# A nanobody against a phage-associated protein from Neisseriaceae, residue by residue

The most distinctive residue of this site is a loop tyrosine on the target, touched by two of the binder's three variable loops at once. The target is a phage-associated protein from Neisseriaceae, and the binder is a nanobody of 123 residues. Nothing here has been measured: the structures and the effects on binding are all computed.

Target sequence: MSGLIRVYVVQSLNSGDFLCPYEGDVGFTPYLYRAGFFYNYEEAVETALEEIGQNFHVFGFWADQDKQVN
Starting nanobody sequence: QVQLVESGGGLVQAGGSLRLSCAASGFIFIEIAMGWYRQAPGKEREFVAAIEWSGGSTYYADSVKGRFTISRDNAKNTVYLQMNSLKPEDTAVYYCAVTSLFRPTSVKSALYWGQGTQVTVSS

Co-folded model of the target and the binder:
């Protein structure tokens, strides 16, 4: 399969940091390029509520299926 | 369009070994993990092992540490679970899954599931 896939990044509006993977759990990073991708909007929101509370934003965008994000 | 096909399950005596394979097709390899989960009759699906696709970090449930090994072959889009020293308690349907990197040890993080392969360990 080729084409674009929908991904989501979560930013805390308390700190400006983004959620990222960290040692098999959730961490924070000030760098957008280190932000982790969620592939399900509902998971992104649920995780944001658990880690941040109400003050967050979820950014959705299209990513290339073959693109490496490291 | 993601498809996961498990193979390698079967019947084995306690103390024996099996190697499960999961071939993935139709999905992108951006920041994901792949893993194995299992469900015994009458129980909830539980985490077994996971591997981050790019970084190679591995995670194991306490009940399988030292006995099971997860590995991957990125060229073949395949993940493997080597199961040694099998016990009757390992009897379950084993599912391959793709997860986000966030909580690869959580059943809730799974994005795509395979159909499962039966592993039966007789005493």
């Amino acid at each position: 399969m080729s084409g674009l896939i929908r991904v989501y990044v979560v930013q805390s509006l308390n700190s400006g940091d983004f959620l990222c993977p960290y040692e098999g759990d959730v961490g924070f990073t000030p760098y957008l390029y280190r932000a982790g991708f969620f592939y399900n909007y509902e998971e992104a929101v649920e995780t944001a509520l658990e880690e941040i509370g109400q003050n967050f934003h979820v950014f959705g965008f299209w990513a290339d299926q073959d693109k490496q994000v490291n | 369009q993601v498809q996961l096909v498990e193979s390698g399950g079967g019947l084995v005596q306690a103390g024996g070994s099996l190697r499960l394979s999961c071939a993935a097709s139709g999905f992108i390899f951006i920041e994901i993990a792949m893993g194995w989960y299992r469900q015994a009759p009458g129980k909830e699906r539980e985490f077994v092992a996971a591997i981050e696709w790019s970084g190679g970090s591995t995670y194991y449930a306490d009940s399988v540490k030292g006995r099971f090994t997860i590995s991957r072959d990125n060229a073949k889009n395949t993940v493997y679970l080597q199961m040694n020293s099998l016990k009757p308690e390992d009897t379950a349907v084993y599912y391959c899954a793709v997860t986000s990197l966030f909580r690869p040890t959580s059943v809730k993080s799974a994005l795509y599931w395979g159909q499962g392969t039966q592993v039966t360990v007789s005493s």

Numbering runs sequentially along each chain. The tyrosine is Y39 of the target. In the starting model, the binder's E31 (through its backbone) and I32 in CDR1 reach it, as do S100 and L111 in CDR3. Around it lie a greasy patch (L19, C20, P21, V26, F37, F38), which takes the binder's F102, and an acidic helix (E43, E46, E50), which faces the binder's R103 and K108. The starting design is the first running best, and each variant is compared with the running best of its moment.

1. The first variant carries L111G, near the end of CDR3. L111 rests its side chain against the target's Y39. For this binder, L111G is predicted to hinder binding. The model gives no reliable placement for G111, so its contacts can't be read. The likely reason is that glycine has no side chain with which to cover the tyrosine.

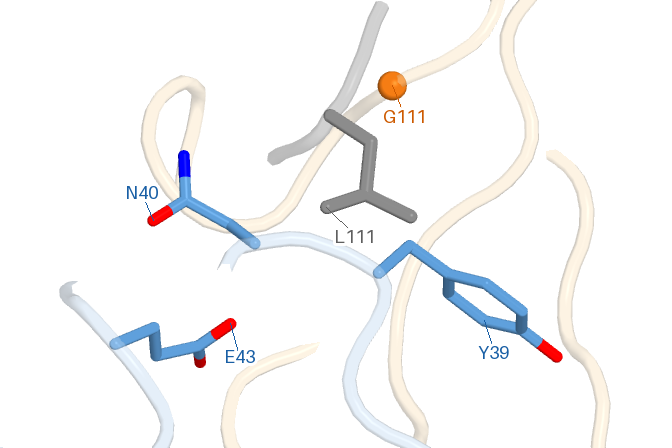
The L111G mutation near target residues Y39, N40 and E43, with the old side chain in gray, the new one in orange and the target's residues in blue. Only one of the repeated predictions is pictured each time, with dashes for its possible hydrogen bonds; the description keeps to bonds found in a majority of the models.

2. The next mutation is S109N, also in CDR3, where S109 only grazes the target's E43. Here is the call for S109N: predicted binding is flat, and the running best stays. N109 does sit more fully against E43, but it is uncharged, so it probably adds little beside an acidic residue.

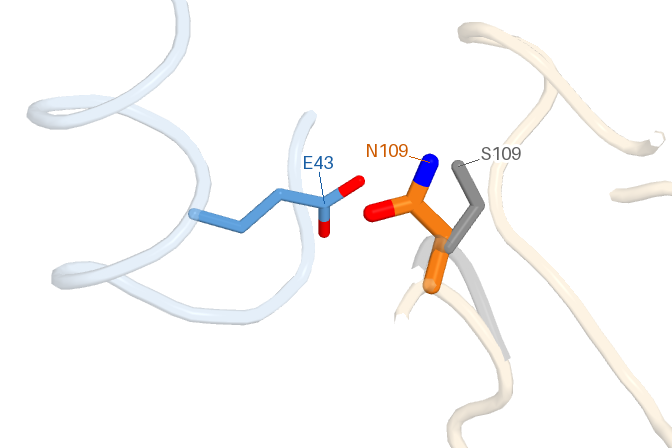
The S109N mutation beside target residue E43.

3. E31F moves to CDR1, where E31 hydrogen-bonds to the target's Y39 through its backbone. The way I see it, E31F is a predicted loss for binding. F31 has no dependable position in the model. Since the original contact comes from the backbone, the contacts alone don't explain why the side chain matters.

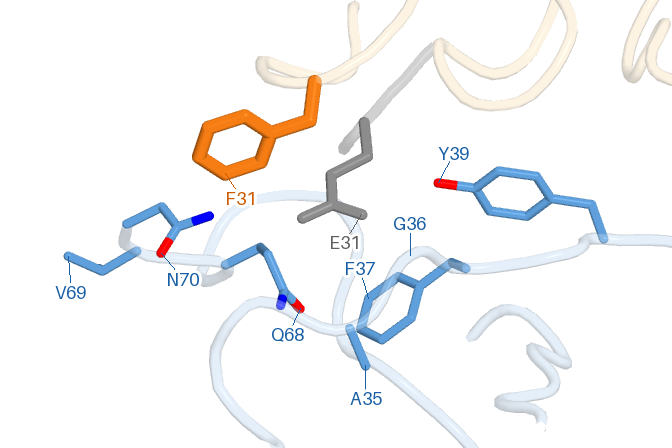
The E31F mutation with target residues A35, G36, F37, Y39, Q68, V69 and N70.

4. Two CDR1 mutations come together here, I28S+F29I. In the running best, I28 lies against the target's Q65, while F29 lightly touches Q65 and Q68. In terms of binding the target, I28S+F29I presumably makes the binder inferior to the running best. Neither new residue is placed with confidence. Both lose nonpolar bulk, which may be the cause, but the pair can't be separated.

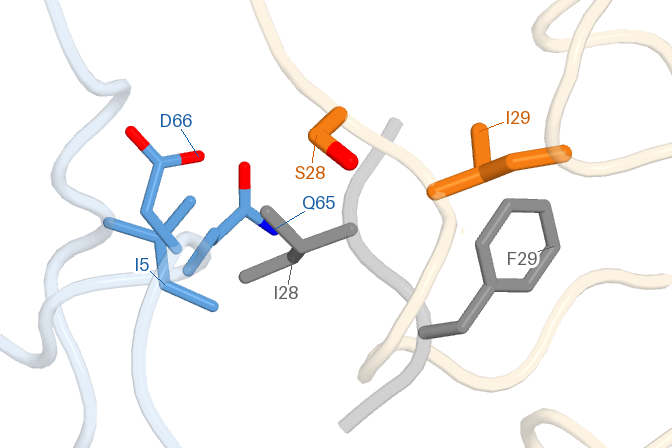
The I28S and F29I mutations near target residues I5, Q65 and D66.

5. E31N returns to the CDR1 position whose backbone hydrogen-bonds to the target's Y39. The E31N change is predicted to hurt binding. No trustworthy contacts emerge for N31. Asparagine is polar, like glutamate, but carries no charge, so polarity alone doesn't seem to be enough here.

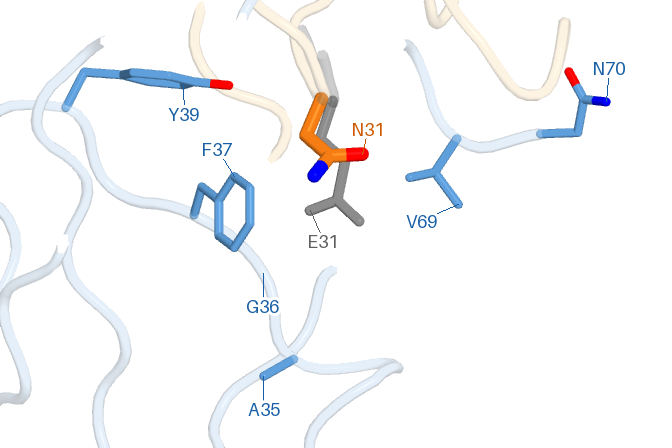
The E31N mutation with target residues A35, G36, F37, Y39, V69 and N70.

6. I28F swaps one nonpolar CDR1 side chain for a larger, aromatic one; I28 packs against the target's Q65. For this binder, I28F is predicted to be binding-neutral, so the running best is unchanged. F28 makes only light contact with Q65 and Q68, and the neighboring I30 no longer packs on Q65. The side chain stays nonpolar, which may be why so little changes.

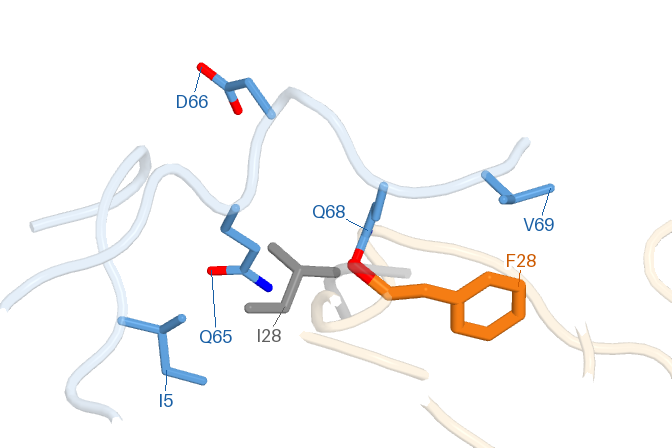
The I28F mutation with target residues I5, Q65, D66, Q68 and V69.

7. I28M tests a flexible nonpolar side chain at the same place, again replacing the packing of I28 on Q65. Here is the call for I28M: predicted binding is flat, and I28 remains. M28 skims Q65 and K67, while the binder's F29 now packs on the target's I5 and Y39. Those new contacts may offset the weaker one at position 28.

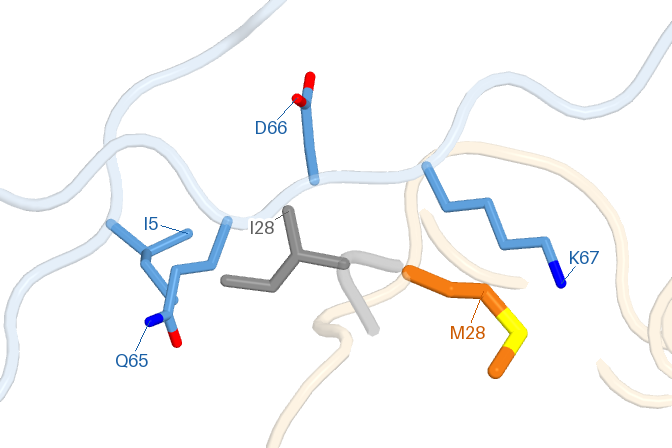
The I28M mutation with target residues I5, Q65, D66 and K67.

8. E31I puts a branched nonpolar residue where E31 gives its backbone hydrogen bond to Y39. The way I see it, E31I is a predicted loss for binding. The position of I31 is too uncertain to interpret. Phenylalanine, asparagine and isoleucine all remove the negative charge of E31, so that charge may matter, though no contact seen so far shows how.

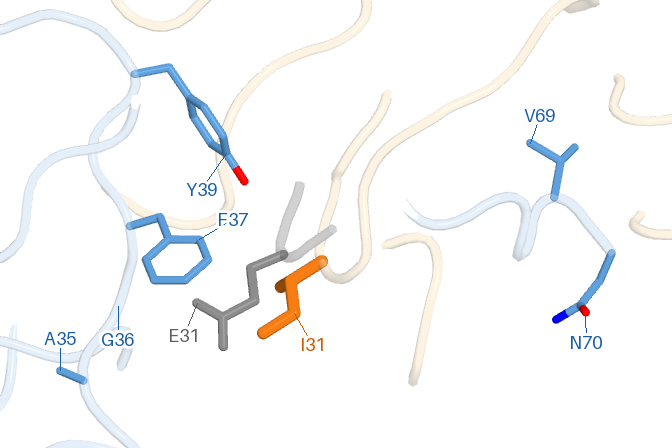
The E31I mutation with target residues A35, G36, F37, Y39, V69 and N70.

9. F102M changes the CDR3 residue buried in the target's greasy patch, where F102 touches L19, C20, P21, V26, G36, F37 and F38. In terms of binding the target, F102M presumably makes the binder on par with the running best, which keeps F102. M102 holds every one of those contacts except F37, though I30 loses its packing on Q65 and S100 its hydrogen bond to E43. Methionine is also large and nonpolar, which probably lets it fill in for the ring.

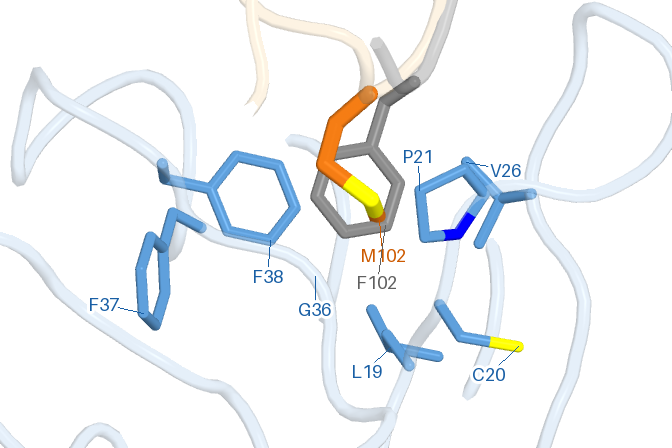
The F102M mutation with target residues L19, C20, P21, V26, G36, F37 and F38.

10. L111E places an acid where L111 packs on the target's Y39. The L111E change is predicted to hurt binding. E111 can't be positioned with any certainty. A charged side chain is a poor substitute for a greasy one against an aromatic ring, and the target's own E43 nearby probably makes a negative charge less welcome.

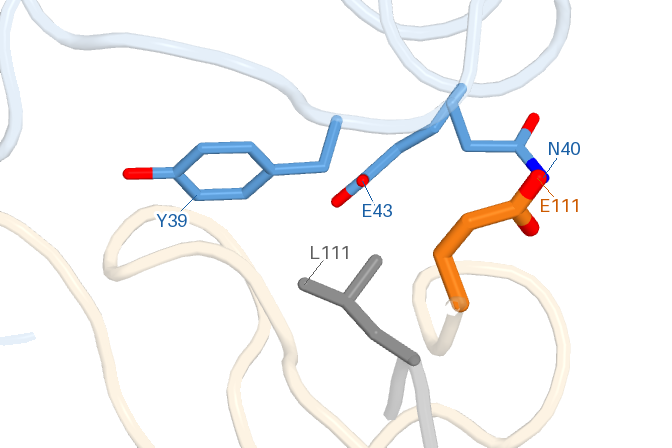
The L111E mutation near target residues Y39, N40 and E43.

11. R103H alters the CDR3 arginine that packs on the target's V26 and forms a salt bridge with E50. For this binder, R103H is predicted to help binding, and H103 is carried forward. H103 packs on E43 and hydrogen-bonds to T47, while F27 gains packing on S2 and I30 loses Q65. The new polar contacts of the histidine may outweigh the lost salt bridge.

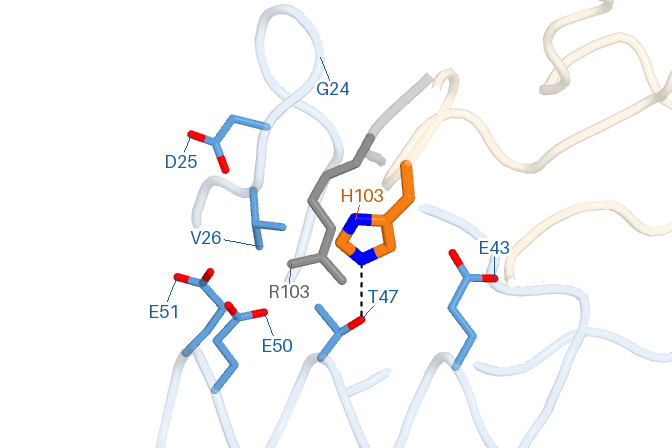
The R103H mutation with target residues G24, D25, V26, E43, T47, E50 and E51.

12. I28Y+F102S changes both CDR1 and CDR3. In the new running best, I28 packs on the target's V69, and F102 still fills the greasy patch from L19 to F38. Here is the call for I28Y+F102S: predicted binding is sharply down. Neither new residue has a credible placement. Serine is small and polar, so an emptied greasy patch is the likelier culprit, but nothing here isolates it from I28Y.

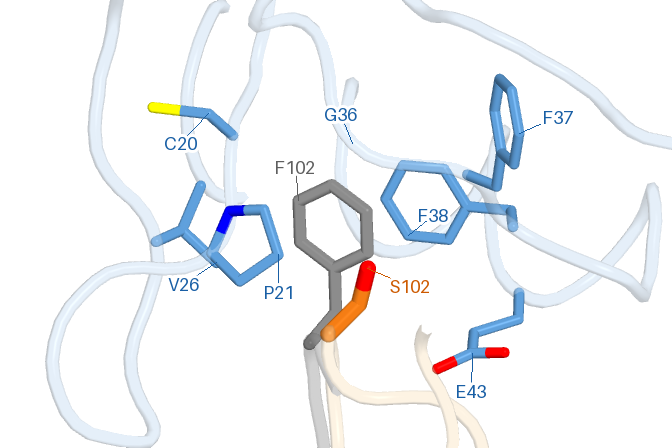
The F102S mutation, with the variant laid onto the earlier design's pose, and target residues C20, P21, V26, G36, F37, F38 and E43.

13. F29L trims an aromatic CDR1 residue that now packs on the target's I5 and Q65. The way I see it, F29L is a predicted non-event for binding, and F29 stays. L29 keeps I5 and trades Q65 for Y39, while the side chain of E31 gains a hydrogen bond to the backbone of F37. Leucine is still nonpolar and fairly large, which probably preserves the fit.

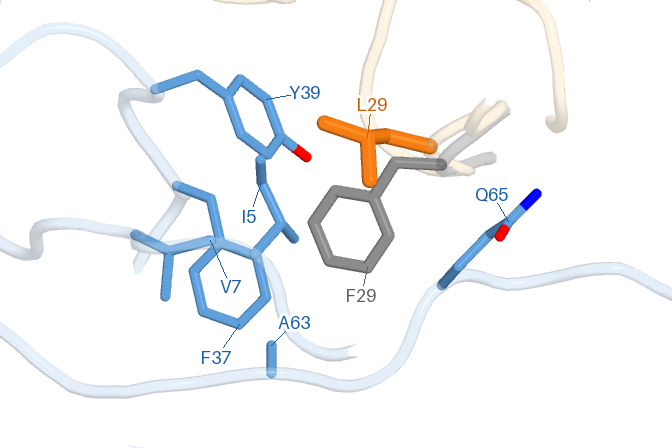
The F29L mutation with target residues I5, V7, F37, Y39, A63 and Q65.

14. H103L replaces the histidine that packs on E43 and hydrogen-bonds to T47. In terms of binding the target, H103L presumably makes the binder far inferior to the running best. L103 is not confidently placed. Leucine can't form a side-chain hydrogen bond, so it probably leaves a polar, acidic neighborhood unsatisfied.

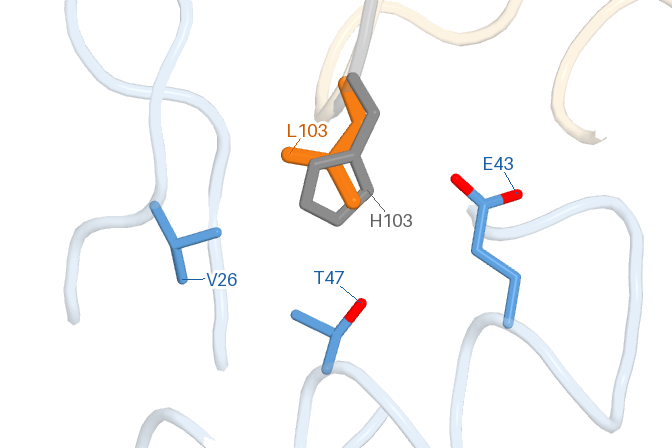
The H103L mutation with target residues V26, E43 and T47.

15. F29H+S109K joins a CDR1 mutation to a CDR3 one. F29 packs on I5 and Q65; S109 barely reaches E43. The F29H+S109K change is predicted to help binding, and both mutations are kept. H29 packs on I5, F37 and Y39, while K109 packs on E43 and forms a salt bridge with E46. G26 gains a backbone hydrogen bond to Q65, and F27 leaves S2. A positive charge suits the acidic helix, but the two mutations can't be credited separately.

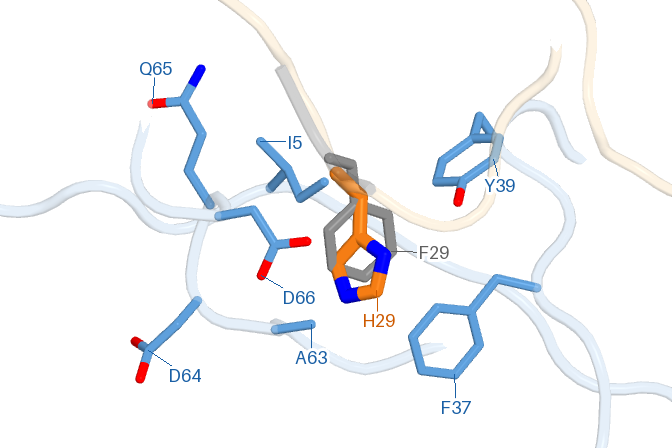
The F29H mutation with target residues I5, F37, Y39, A63, D64, Q65 and D66.

16. K109Y replaces the new lysine, which packs on E43 and is paired with E46. For this binder, K109Y is predicted to help binding by a wide margin, and Y109 is carried forward. Y109 packs on both E43 and E46 and hydrogen-bonds to E46. The neighboring K108 forms a salt bridge with E46, while G26 loses its bond to Q65. Tyrosine probably does well by combining a broad ring with a polar hydroxyl, leaving the charge pairing to K108.

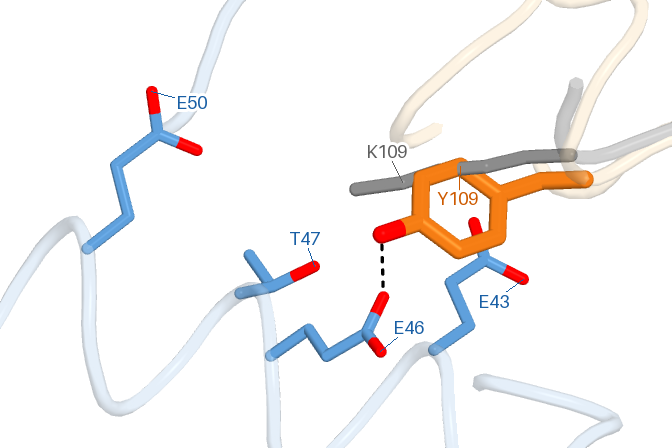
The K109Y mutation with target residues E43, E46, T47 and E50.

This last variant is the overall best, predicted to bind far better than the start. It differs by three mutations: F29H, R103H and S109Y.

Final nanobody sequence: QVQLVESGGGLVQAGGSLRLSCAASGFIHIEIAMGWYRQAPGKEREFVAAIEWSGGSTYYADSVKGRFTISRDNAKNTVYLQMNSLKPEDTAVYYCAVTSLFHPTSVKYALYWGQGTQVTVSS

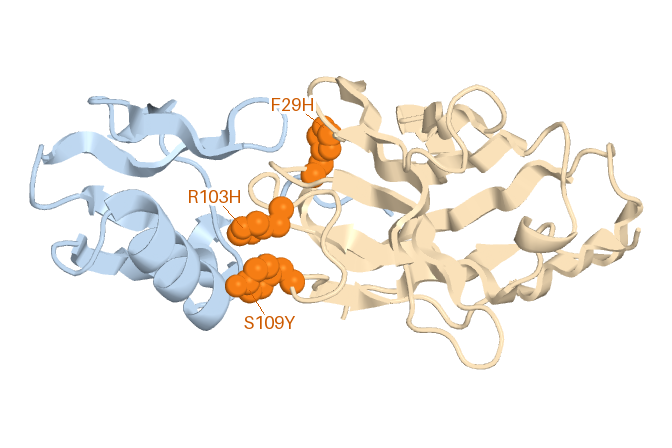
The whole final complex, with the target in pale blue, the binder in pale orange and the side chains that differ from the start as orange spheres.

What this target wants, as far as the predictions go, is a CDR3 that is greasy in some places and polar in others. Position 102 favors a large nonpolar side chain for the patch around P21, V26 and F38: phenylalanine or methionine serves, while serine failed alongside a second mutation. Position 111 favors leucine against Y39, and both glycine and glutamate are best avoided. Facing the acidic helix, position 103 favors histidine over arginine, and leucine fares badly. Position 109 favors tyrosine, which can both pack and hydrogen-bond; asparagine adds nothing, and lysine came out ahead only in company with F29H. K108 supplies a positive charge for E46.

In CDR1, E31 is best left alone, though the contacts don't fully say why. Position 28 tolerates isoleucine, phenylalanine or methionine; serine and tyrosine were tried only in losing pairs. Position 29 accepts phenylalanine or leucine, and the share of H29 in the gain remains open, since it is absent from the main contacts of the final model.